Nanobody edits against a cysteine-rich CPCC domain-containing protein from Bacillota

Target, possibly one domain of the full protein: MKKRRKLYLPDNNCSNLSEETEVVGNAPCPCCEFFTIPNDGDALAYICPVCFWEIDFFIQSEKETSDQNHGLSLSGARNNYIKYGAVMPELKIYCRSPKESEFPRK

Starting nanobody (VHH): QVQLVESGGGSVQAGGSLRLSCAASGSTFSIYVFGWFRQAPGKEREGVAALYTSDGRTYYANSVKGRFTVSLDNAKNTVYLQMNSLKPEDTALYYCAAVVKYPYDGRPRYYNRYWGQGTQVTVSA

Here is the predicted structure of the unmutated complex.
Amino acid sequence: MKKRRKLYLPDNNCSNLSEETEVVGNAPCPCCEFFTIPNDGDALAYICPVCFWEIDFFIQSEKETSDQNHGLSLSGARNNYIKYGAVMPELKIYCRSPKESEFPRK
Amino acid sequence: QVQLVESGGGSVQAGGSLRLSCAASGSTFSIYVFGWFRQAPGKEREGVAALYTSDGRTYYANSVKGRFTVSLDNAKNTVYLQMNSLKPEDTALYYCAAVVKYPYDGRPRYYNRYWGQGTQVTVSA
Repeated sequence: MKKRRKLYLPDNNCSNLSEETEVVGNAPCPCCEFFTIPNDGDALAYICPVCFWEIDFFIQSEKETSDQNHGLSLSGARNNYIKYGAVMPELKIYCRSPKESEFPRK
Repeated sequence: QVQLVESGGGSVQAGGSLRLSCAASGSTFSIYVFGWFRQAPGKEREGVAALYTSDGRTYYANSVKGRFTVSLDNAKNTVYLQMNSLKPEDTALYYCAAVVKYPYDGRPRYYNRYWGQGTQVTVSA
């Protein structure tokens, strides 16, 4: 019997918010590897704006499923990003392209 | 700005229980996630539990699942960590954290994390 995945969607109820303040990433996202994660990776619950992976301090391996991430493992999310451009195809519309400053450094 | 004050720490024998509290004040309507972290001597800080304020979702480290419960009293802006069946390896300095961002409208806009000063939990054999 196939397990149902939970899909957590962004809340759009606050459309009247003031001008955004950009987050400055300085650590690689575990899923897409762009430097989108702030605080040197110490960013509980932060959602990567490029692939939509939510930082999960409670999983202990790439193969462990993350309830914060729709029941995906990190391995599964990486494969989905390659295939769909986001951790889940339904979330692609919320993703943006990486900024020049977010590309991995050599 | 958010201030967090933890309380409820102390010494207890193995098998006992403690309830930690974290009272939030200031701009509390912007709190998106409450988190509990702990750091034992000589170890890295680790996540223990998290609670998302929008829908009440909770998450736990594998080492505490079934023993610890995180909950929120919205009226008091206070998050709790109920710790049951305590073990000596639960001995640590426990920190409350609050993640503040604007409600998500399809893009992250702002991310800050605030910490309490910590409360000590000591579990003796």

The site lay mostly on target loops, where hydrophobic L44, A45, Y46, F57 and F58 sat among polar D42, E54, D67 and Q68. In the starting binder, CDR2 covered target E54, F58, D67 and Q68, CDR3 met the target stretch from D42 to Y46, and framework F37 rested on target L44 and F57. Numbering is sequential along each chain and follows no antibody scheme.

All structures were computed, so every effect on binding is a prediction rather than a measurement. At each step a script edited the template, meaning the best design so far.

Step 1. Y59K replaced a CDR2 tyrosine that lay against target F58, D67 and Q68. By the model, the variant was more likely to bind, and it became the template. K59 stayed on target F58 and formed salt bridges with target D56 and D67. As the pose shifted, binder R57 gained a salt bridge to target D67 and a hydrogen bond to target Q68, while binder Y52 left target A45 and E54. Pairing positive side chains with this acidic patch probably outweighed that loss.

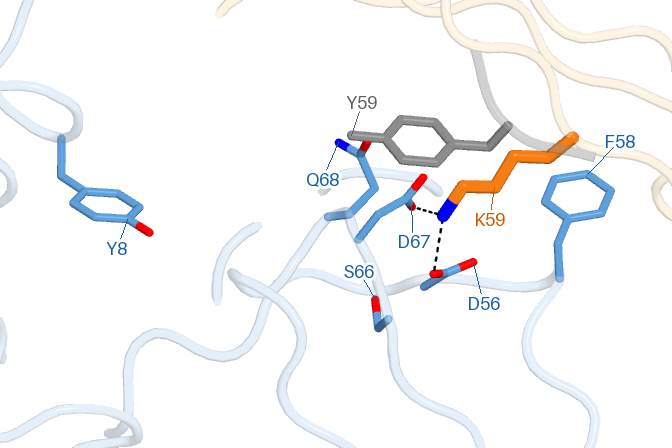
Y59K beside target D56, F58, D67 and Q68, with the old side chain gray, the new one orange and target residues blue. In every panel, a dashed line is a polar contact in that particular model; the text goes by what most predictions agree on, which may be fewer bonds.

Step 2. R109S shortened a CDR3 residue that rested on target I47. The model judged binding less likely, and the template stood. S109 still touched target I47, and binder Y111 reached target P38 in a shifted pose. These contacts did not explain the decline.

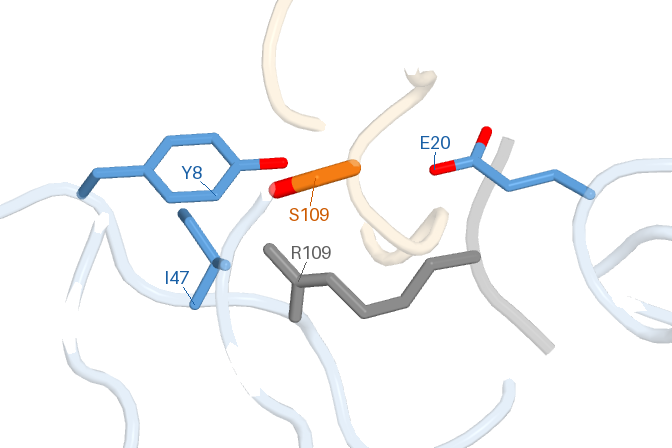
R109S near target Y8, E20 and I47, with the old binder overlaid on the new pose.

Step 3. Y104M removed a CDR3 ring that touched target F52 and Y94 and hydrogen-bonded to the latter's backbone. The variant was about as likely to bind, by the model, and was not kept. The pose moved, and M104 only grazed target P10, suggesting that the tyrosine's contacts were dispensable.

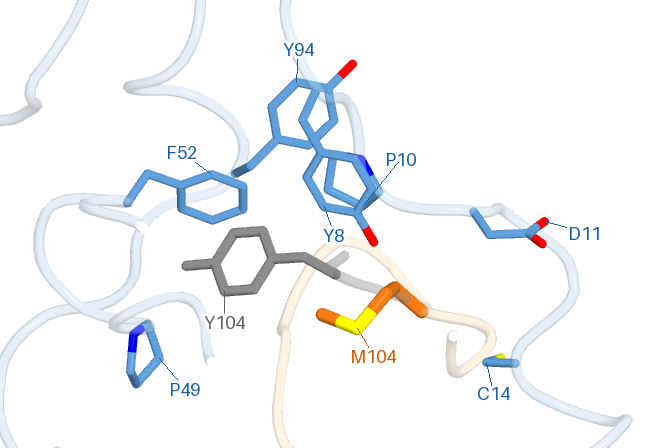
Y104M with target P10, F52 and Y94.

Step 4. V33F, R57K, K59R and N112D came together. In CDR1, V33 had touched target L44, while in CDR2, R57 and K59 had held target D56, F58, D67 and Q68 between them. N112 in CDR3 had brushed target E19. Binding was predicted to be far less likely, and the edits were dropped. No reliable pose emerged, so crowding of target L44 by the larger F33 remained only a guess.

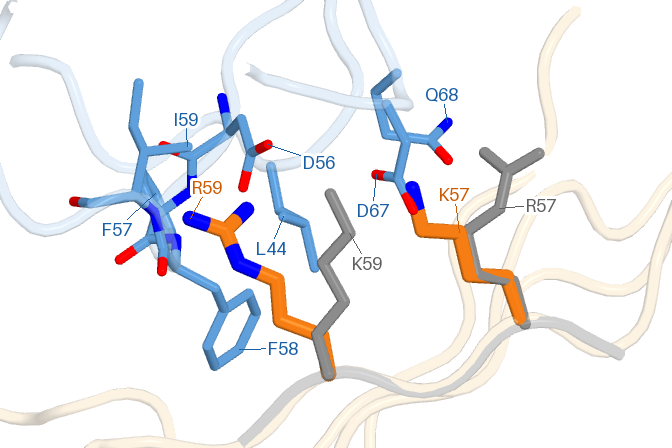
K59R and R57K overlaid on the template's pose, near target D56, F58, D67 and Q68.

Step 5. Y52S and R57S changed CDR2 residues that had met target Q68 and, for R57, target D67. Y104R and Y110F changed CDR3 rings that had rested on target F52 and Y94 and on target L17, respectively. The model found this variant far less likely to bind, leaving the template unchanged. It could not be placed with confidence. Two serines may have been too short to maintain the CDR2 surface, but no edit was isolated.

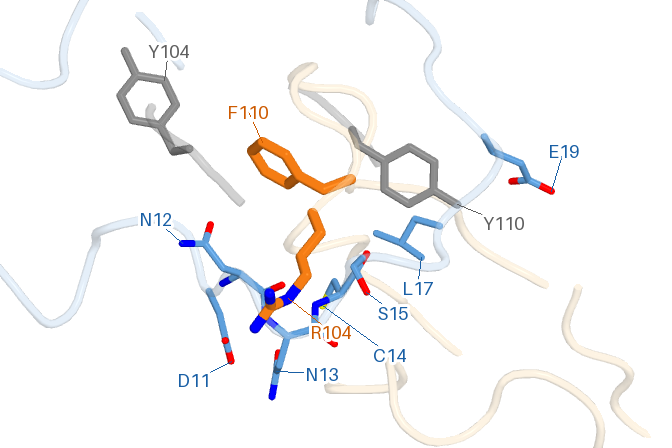
Y110F and Y104R overlaid on the template's pose, near target D11, C14, L17 and E19.

Step 6. Y111M replaced a CDR3 tyrosine that lay on target A43 and Y46 and hydrogen-bonded to the backbone of target L44. The result was less likely to bind, by the model, and was set aside. In a shifted pose, M111 kept only target Y46. A flexible methionine probably could not seat itself along this loop as the flat, hydrogen-bonding tyrosine had.

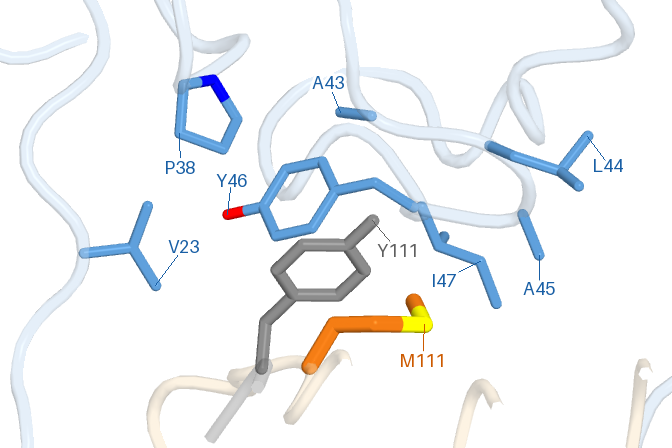
Y111M against target A43, L44, A45 and Y46.

Step 7. The edits were Y32F, V99I, P108S and Y110F. Y32 in CDR1 had touched target A45 and hydrogen-bonded to target E54 and Q68. In CDR3, V99 had grazed target L44 and A45, P108 had lacked a stable partner, and Y110 had met target L17. Predicted binding became less likely, so the template stayed. F32, lacking the hydroxyl, kept only target A45, and I99 brushed target L44. S108 gained target Y46 and a bond to the backbone of target I47, and F110 moved to target E20. Binder R57 and K59 both lost their salt bridges to target D67. The polar losses may have outweighed the gains.

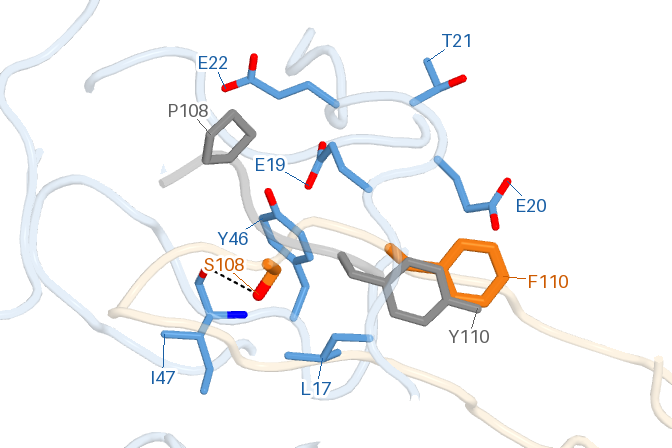
Y110F and P108S with target L17, E20, Y46 and I47.

Step 8. Y32W, A50L, Y110N and Y111E were combined. A50 in CDR2 had touched target F58, while binder Y32 had bonded to target E54 and Q68, Y110 had met target L17, and Y111 had lined the target's A43 to Y46 loop. By the model, the variant was less likely to bind, and it was discarded. L50 reached target L44, F58 and Q68, but W32 and N110 made only glancing contacts and E111 made none that lasted. The salt bridges to target D67 also went. Extra packing at binder position 50 apparently could not cover these losses.

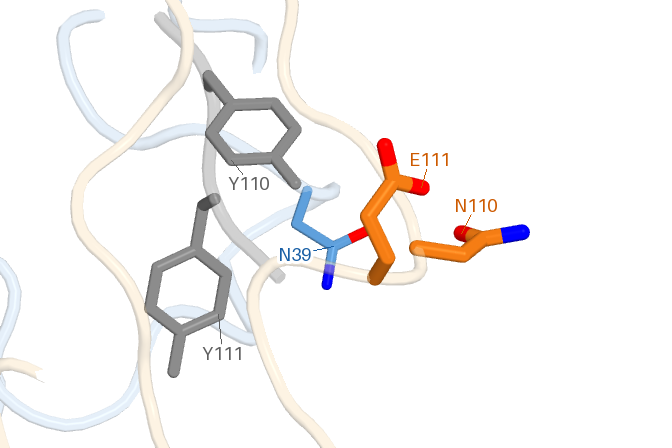
Y110N and Y111E near target N39, with the old binder overlaid on the new pose.

Step 9. Y32H, Y52L, K59T and Y111D altered all three CDRs. Binder Y32 had bonded to target E54 and Q68, Y52 had touched target Q68, K59 had paired with target D56 and D67, and Y111 had bonded to target L44. The model rated binding far less likely, and none of the edits was kept. There was no dependable pose to inspect. Removing a positive charge and adding a negative one plausibly suited this acidic site poorly.

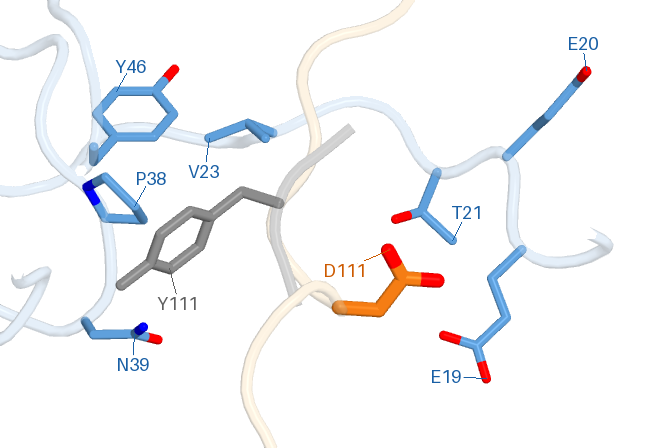
Y111D overlaid on the template's pose, near target V23, P38, N39 and Y46.

Step 10. Y52L and K59I were joined by N112K and R113T. The CDR2 pair had contacted target D56, F58, D67 and Q68. In CDR3, N112 had skimmed target E19, and R113 had held target D42 through a salt bridge and a bond to its backbone. The variant came out far less likely to bind in the model, and the template remained. Its placement was uncertain, though losing charge pairs in two regions at once may have contributed.

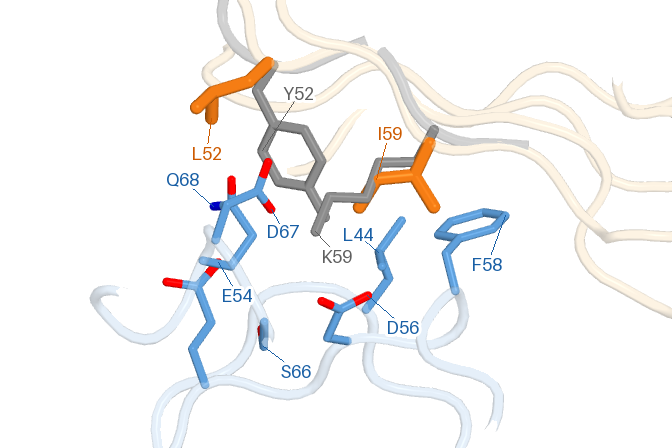
K59I and Y52L overlaid on the template's pose, near target E54, D56, F58, D67 and Q68.

Step 11. This step made R57V, K59R, Y110F and Y114N. Binder R57 and K59 had shared target D67, Y110 had lain on target L17, and Y114 in CDR3 had hydrogen-bonded to target E19. Binding was less likely, by the model, and the set was dropped. V57 and N114 had no lasting partners, F110 grazed target V23, and R59 kept target D56 and F58 without D67. Binder Y111 and R113 also lost their bonds to the target backbone, so the cost may have spread beyond the edited positions.

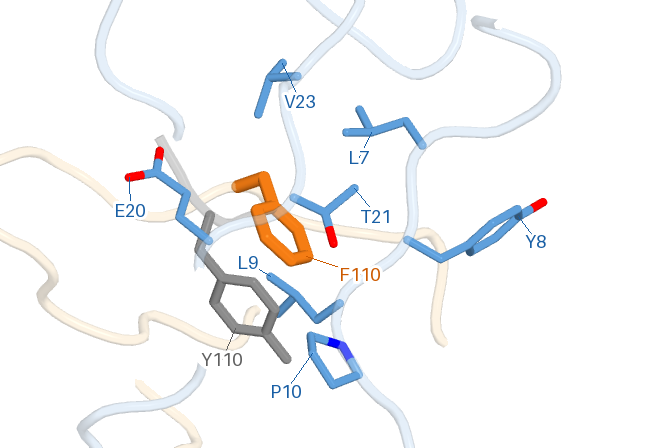
Y110F with target Y8, E20, T21 and V23.

Step 12. Y32K, Y52L, R57F and K101M were applied. Binder Y32, Y52 and R57 had all met target Q68, with Y32 also on target E54 and R57 on target D67. K101 in CDR3 had made no stable contact. The model scored the variant as less likely to bind, and it was not adopted. K32 disengaged, L52 brushed target R5, F57 lay on target R5 and D67, and M101 found target Y46. Lost bonds to the target's acids were a likely cost, as was binder R107 moving close to the like-charged target R96.

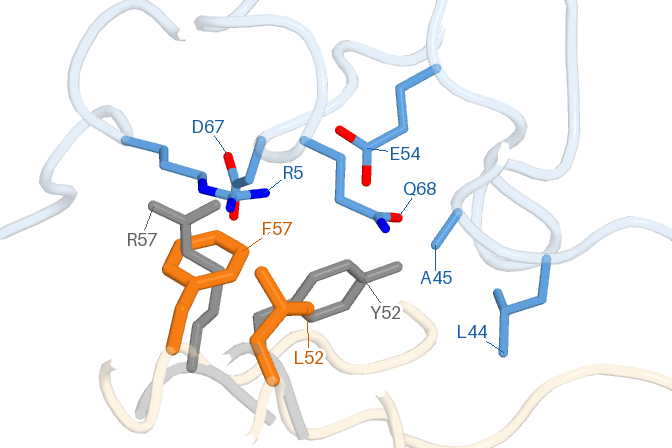
R57F and Y52L with target R5, E54, D67 and Q68.

Step 13. Y32L, Y104R, D105E and Y111V replaced three tyrosines and a CDR3 aspartate with no regular partner. Binder Y32 had met target A45, E54 and Q68, Y104 had met target F52 and Y94, and Y111 had met target A43, L44 and Y46. By the model, binding was far less likely, so the template held. No trustworthy pose resulted. Step 6 made the loss of Y111 a plausible part of the cause.

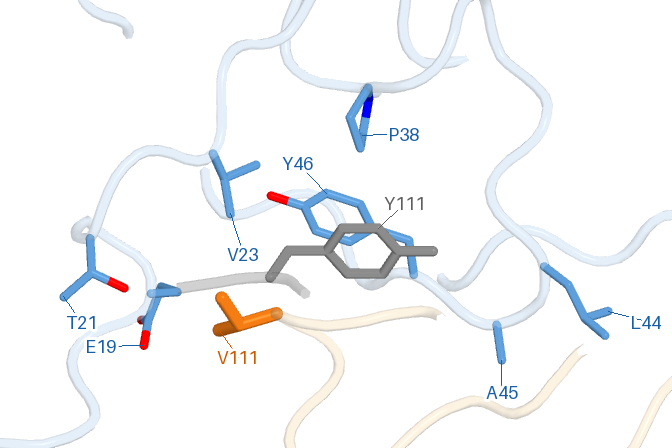
Y111V with target P38, L44, A45 and Y46.

Step 14. V33A and F34Y in CDR1 accompanied K101R and the reversal K59Y. Binder V33 had rested on target L44 and K59 had paired with target D56 and D67, while F34 and K101 had lacked stable contacts. The variant was far more likely to bind, by the model, and became the template. A33 and Y34 lightly touched target A45 and L44, respectively, and R101 hydrogen-bonded to the backbone of target A45. Y59 again covered target F58, D67 and Q68. Binder Y52 regained target A45 and E54, while R57 lost its bonds to target D67 and Q68. Because the reversal restored the starting residue, the advance over the start belonged to the other three edits as a group, perhaps through arginine's reach and a closer fit around target L44.

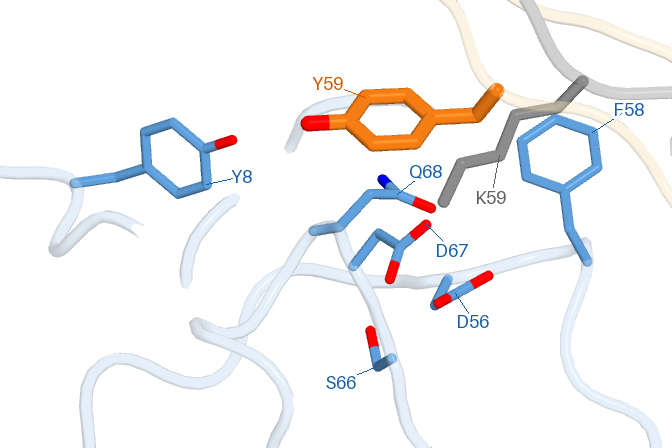
K59Y beside target D56, F58, D67 and Q68.

Step 15. P103D, D105G, R109E and R113Q all fell in CDR3. P103 had rested on target D11, D105 had skimmed target P10 to N12 and Y94, R109 had brushed residues between target L17 and V23, and R113 had held target D42. The model made this design more likely to bind, and all four edits were carried forward. D103 and E109 had no steady partners, but the backbone of G105 bonded to target Y94. Q113 gave up the salt bridge, bonded to the backbones of target D42 and L44, and touched target A43. The shifted pose brought binder A33 and A50 onto target L44, although binder F37 left it and Y52 lost its bond to target E54. Glycine's flexibility and glutamine's ability to both donate and accept hydrogen bonds may have improved the fit.

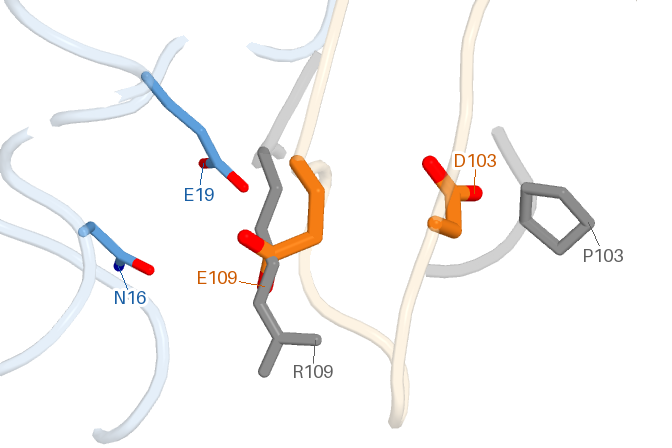
R109E and P103D near target N16 and E19, with the old binder overlaid on the new pose.

Step 16. The edits were Y32M, A33L, Y59F and P108R. Binder Y32 had touched target A45, A33 had touched target L44, Y59 had hydrogen-bonded to target D67 and Q68, and P108 had settled on target I47 and F52. Binding was computed to be far less likely, and the template was retained. M32 only grazed target D11, while L33 stayed on target L44. F59 kept its packing without the hydrogen bonds, and R108 found no stable partner. The missing hydroxyl and the lost proline packing could both have mattered.

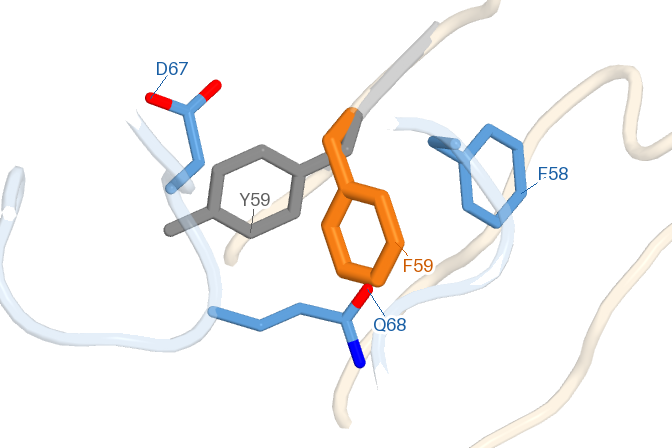
Y59F against target F58, D67 and Q68, with the old binder overlaid on the new pose.

Step 17. G35H, G105K, R107N and E109D were made together. G35 in CDR1 had brushed target L44, G105 and R107 had engaged target Y94, and E109 had been free. The variant was less likely to bind, by the model, and was rejected. H35 pressed on target L44, K105 kept the backbone bond, N107 lost contact, and D109 met target K3. Binder A33 and A50 both left target L44, suggesting that histidine displaced them, though the loss of R107 may also have counted.

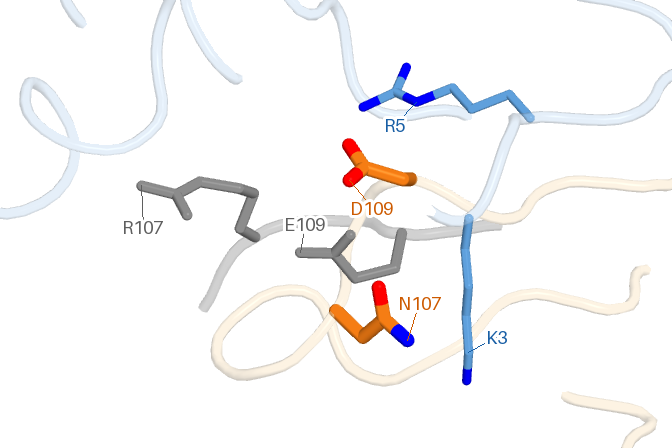
E109D and R107N near target K3 and R5, with the old binder overlaid on the new pose.

The best design was the template from step 15, which differed from the start by V33A, F34Y, K101R, P103D, D105G, R109E and R113Q. By the model, it was far more likely to bind than the start, and its interface was predicted with confidence.

Final nanobody: QVQLVESGGGSVQAGGSLRLSCAASGSTFSIYAYGWFRQAPGKEREGVAALYTSDGRTYYANSVKGRFTVSLDNAKNTVYLQMNSLKPEDTALYYCAAVVRYDYGGRPEYYNQYWGQGTQVTVSA

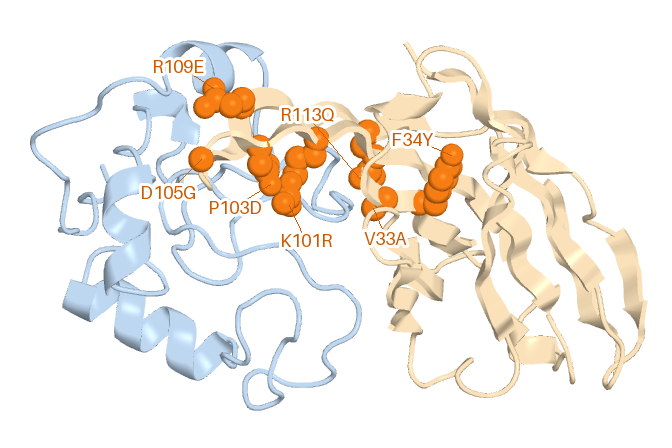
The whole final complex, with the target pale blue, the binder pale orange and side chains that differ from the start as orange spheres.

The predictions favored a binder that surrounded target L44 with compact nonpolar residues (A33, A50 and V99) and hydrogen-bonded to the neighboring target backbone through R101, Y111 and Q113. Tyrosine at binder position 111 had direct support from a single edit, whereas most other preferences were inferred from grouped edits. Positive side chains suited places where they could reach an acid, with binder R101 on target E54 and framework R45 on target D42. Binder position 59 favored a side chain that combined packing on target F58 with polar bonds: lysine did better in the starting background, and tyrosine served in the best design. Binder F37 on target F57, P108 on target I47 and F52, and G105 and R107 at target Y94 extended the interface.

The predictions went against sets that put bulky residues at binder positions 33, 35 or 50, replaced binder Y32 or Y111, or stripped CDR2 of polar groups facing target D67 and Q68. New contacts elsewhere did not rescue those variants.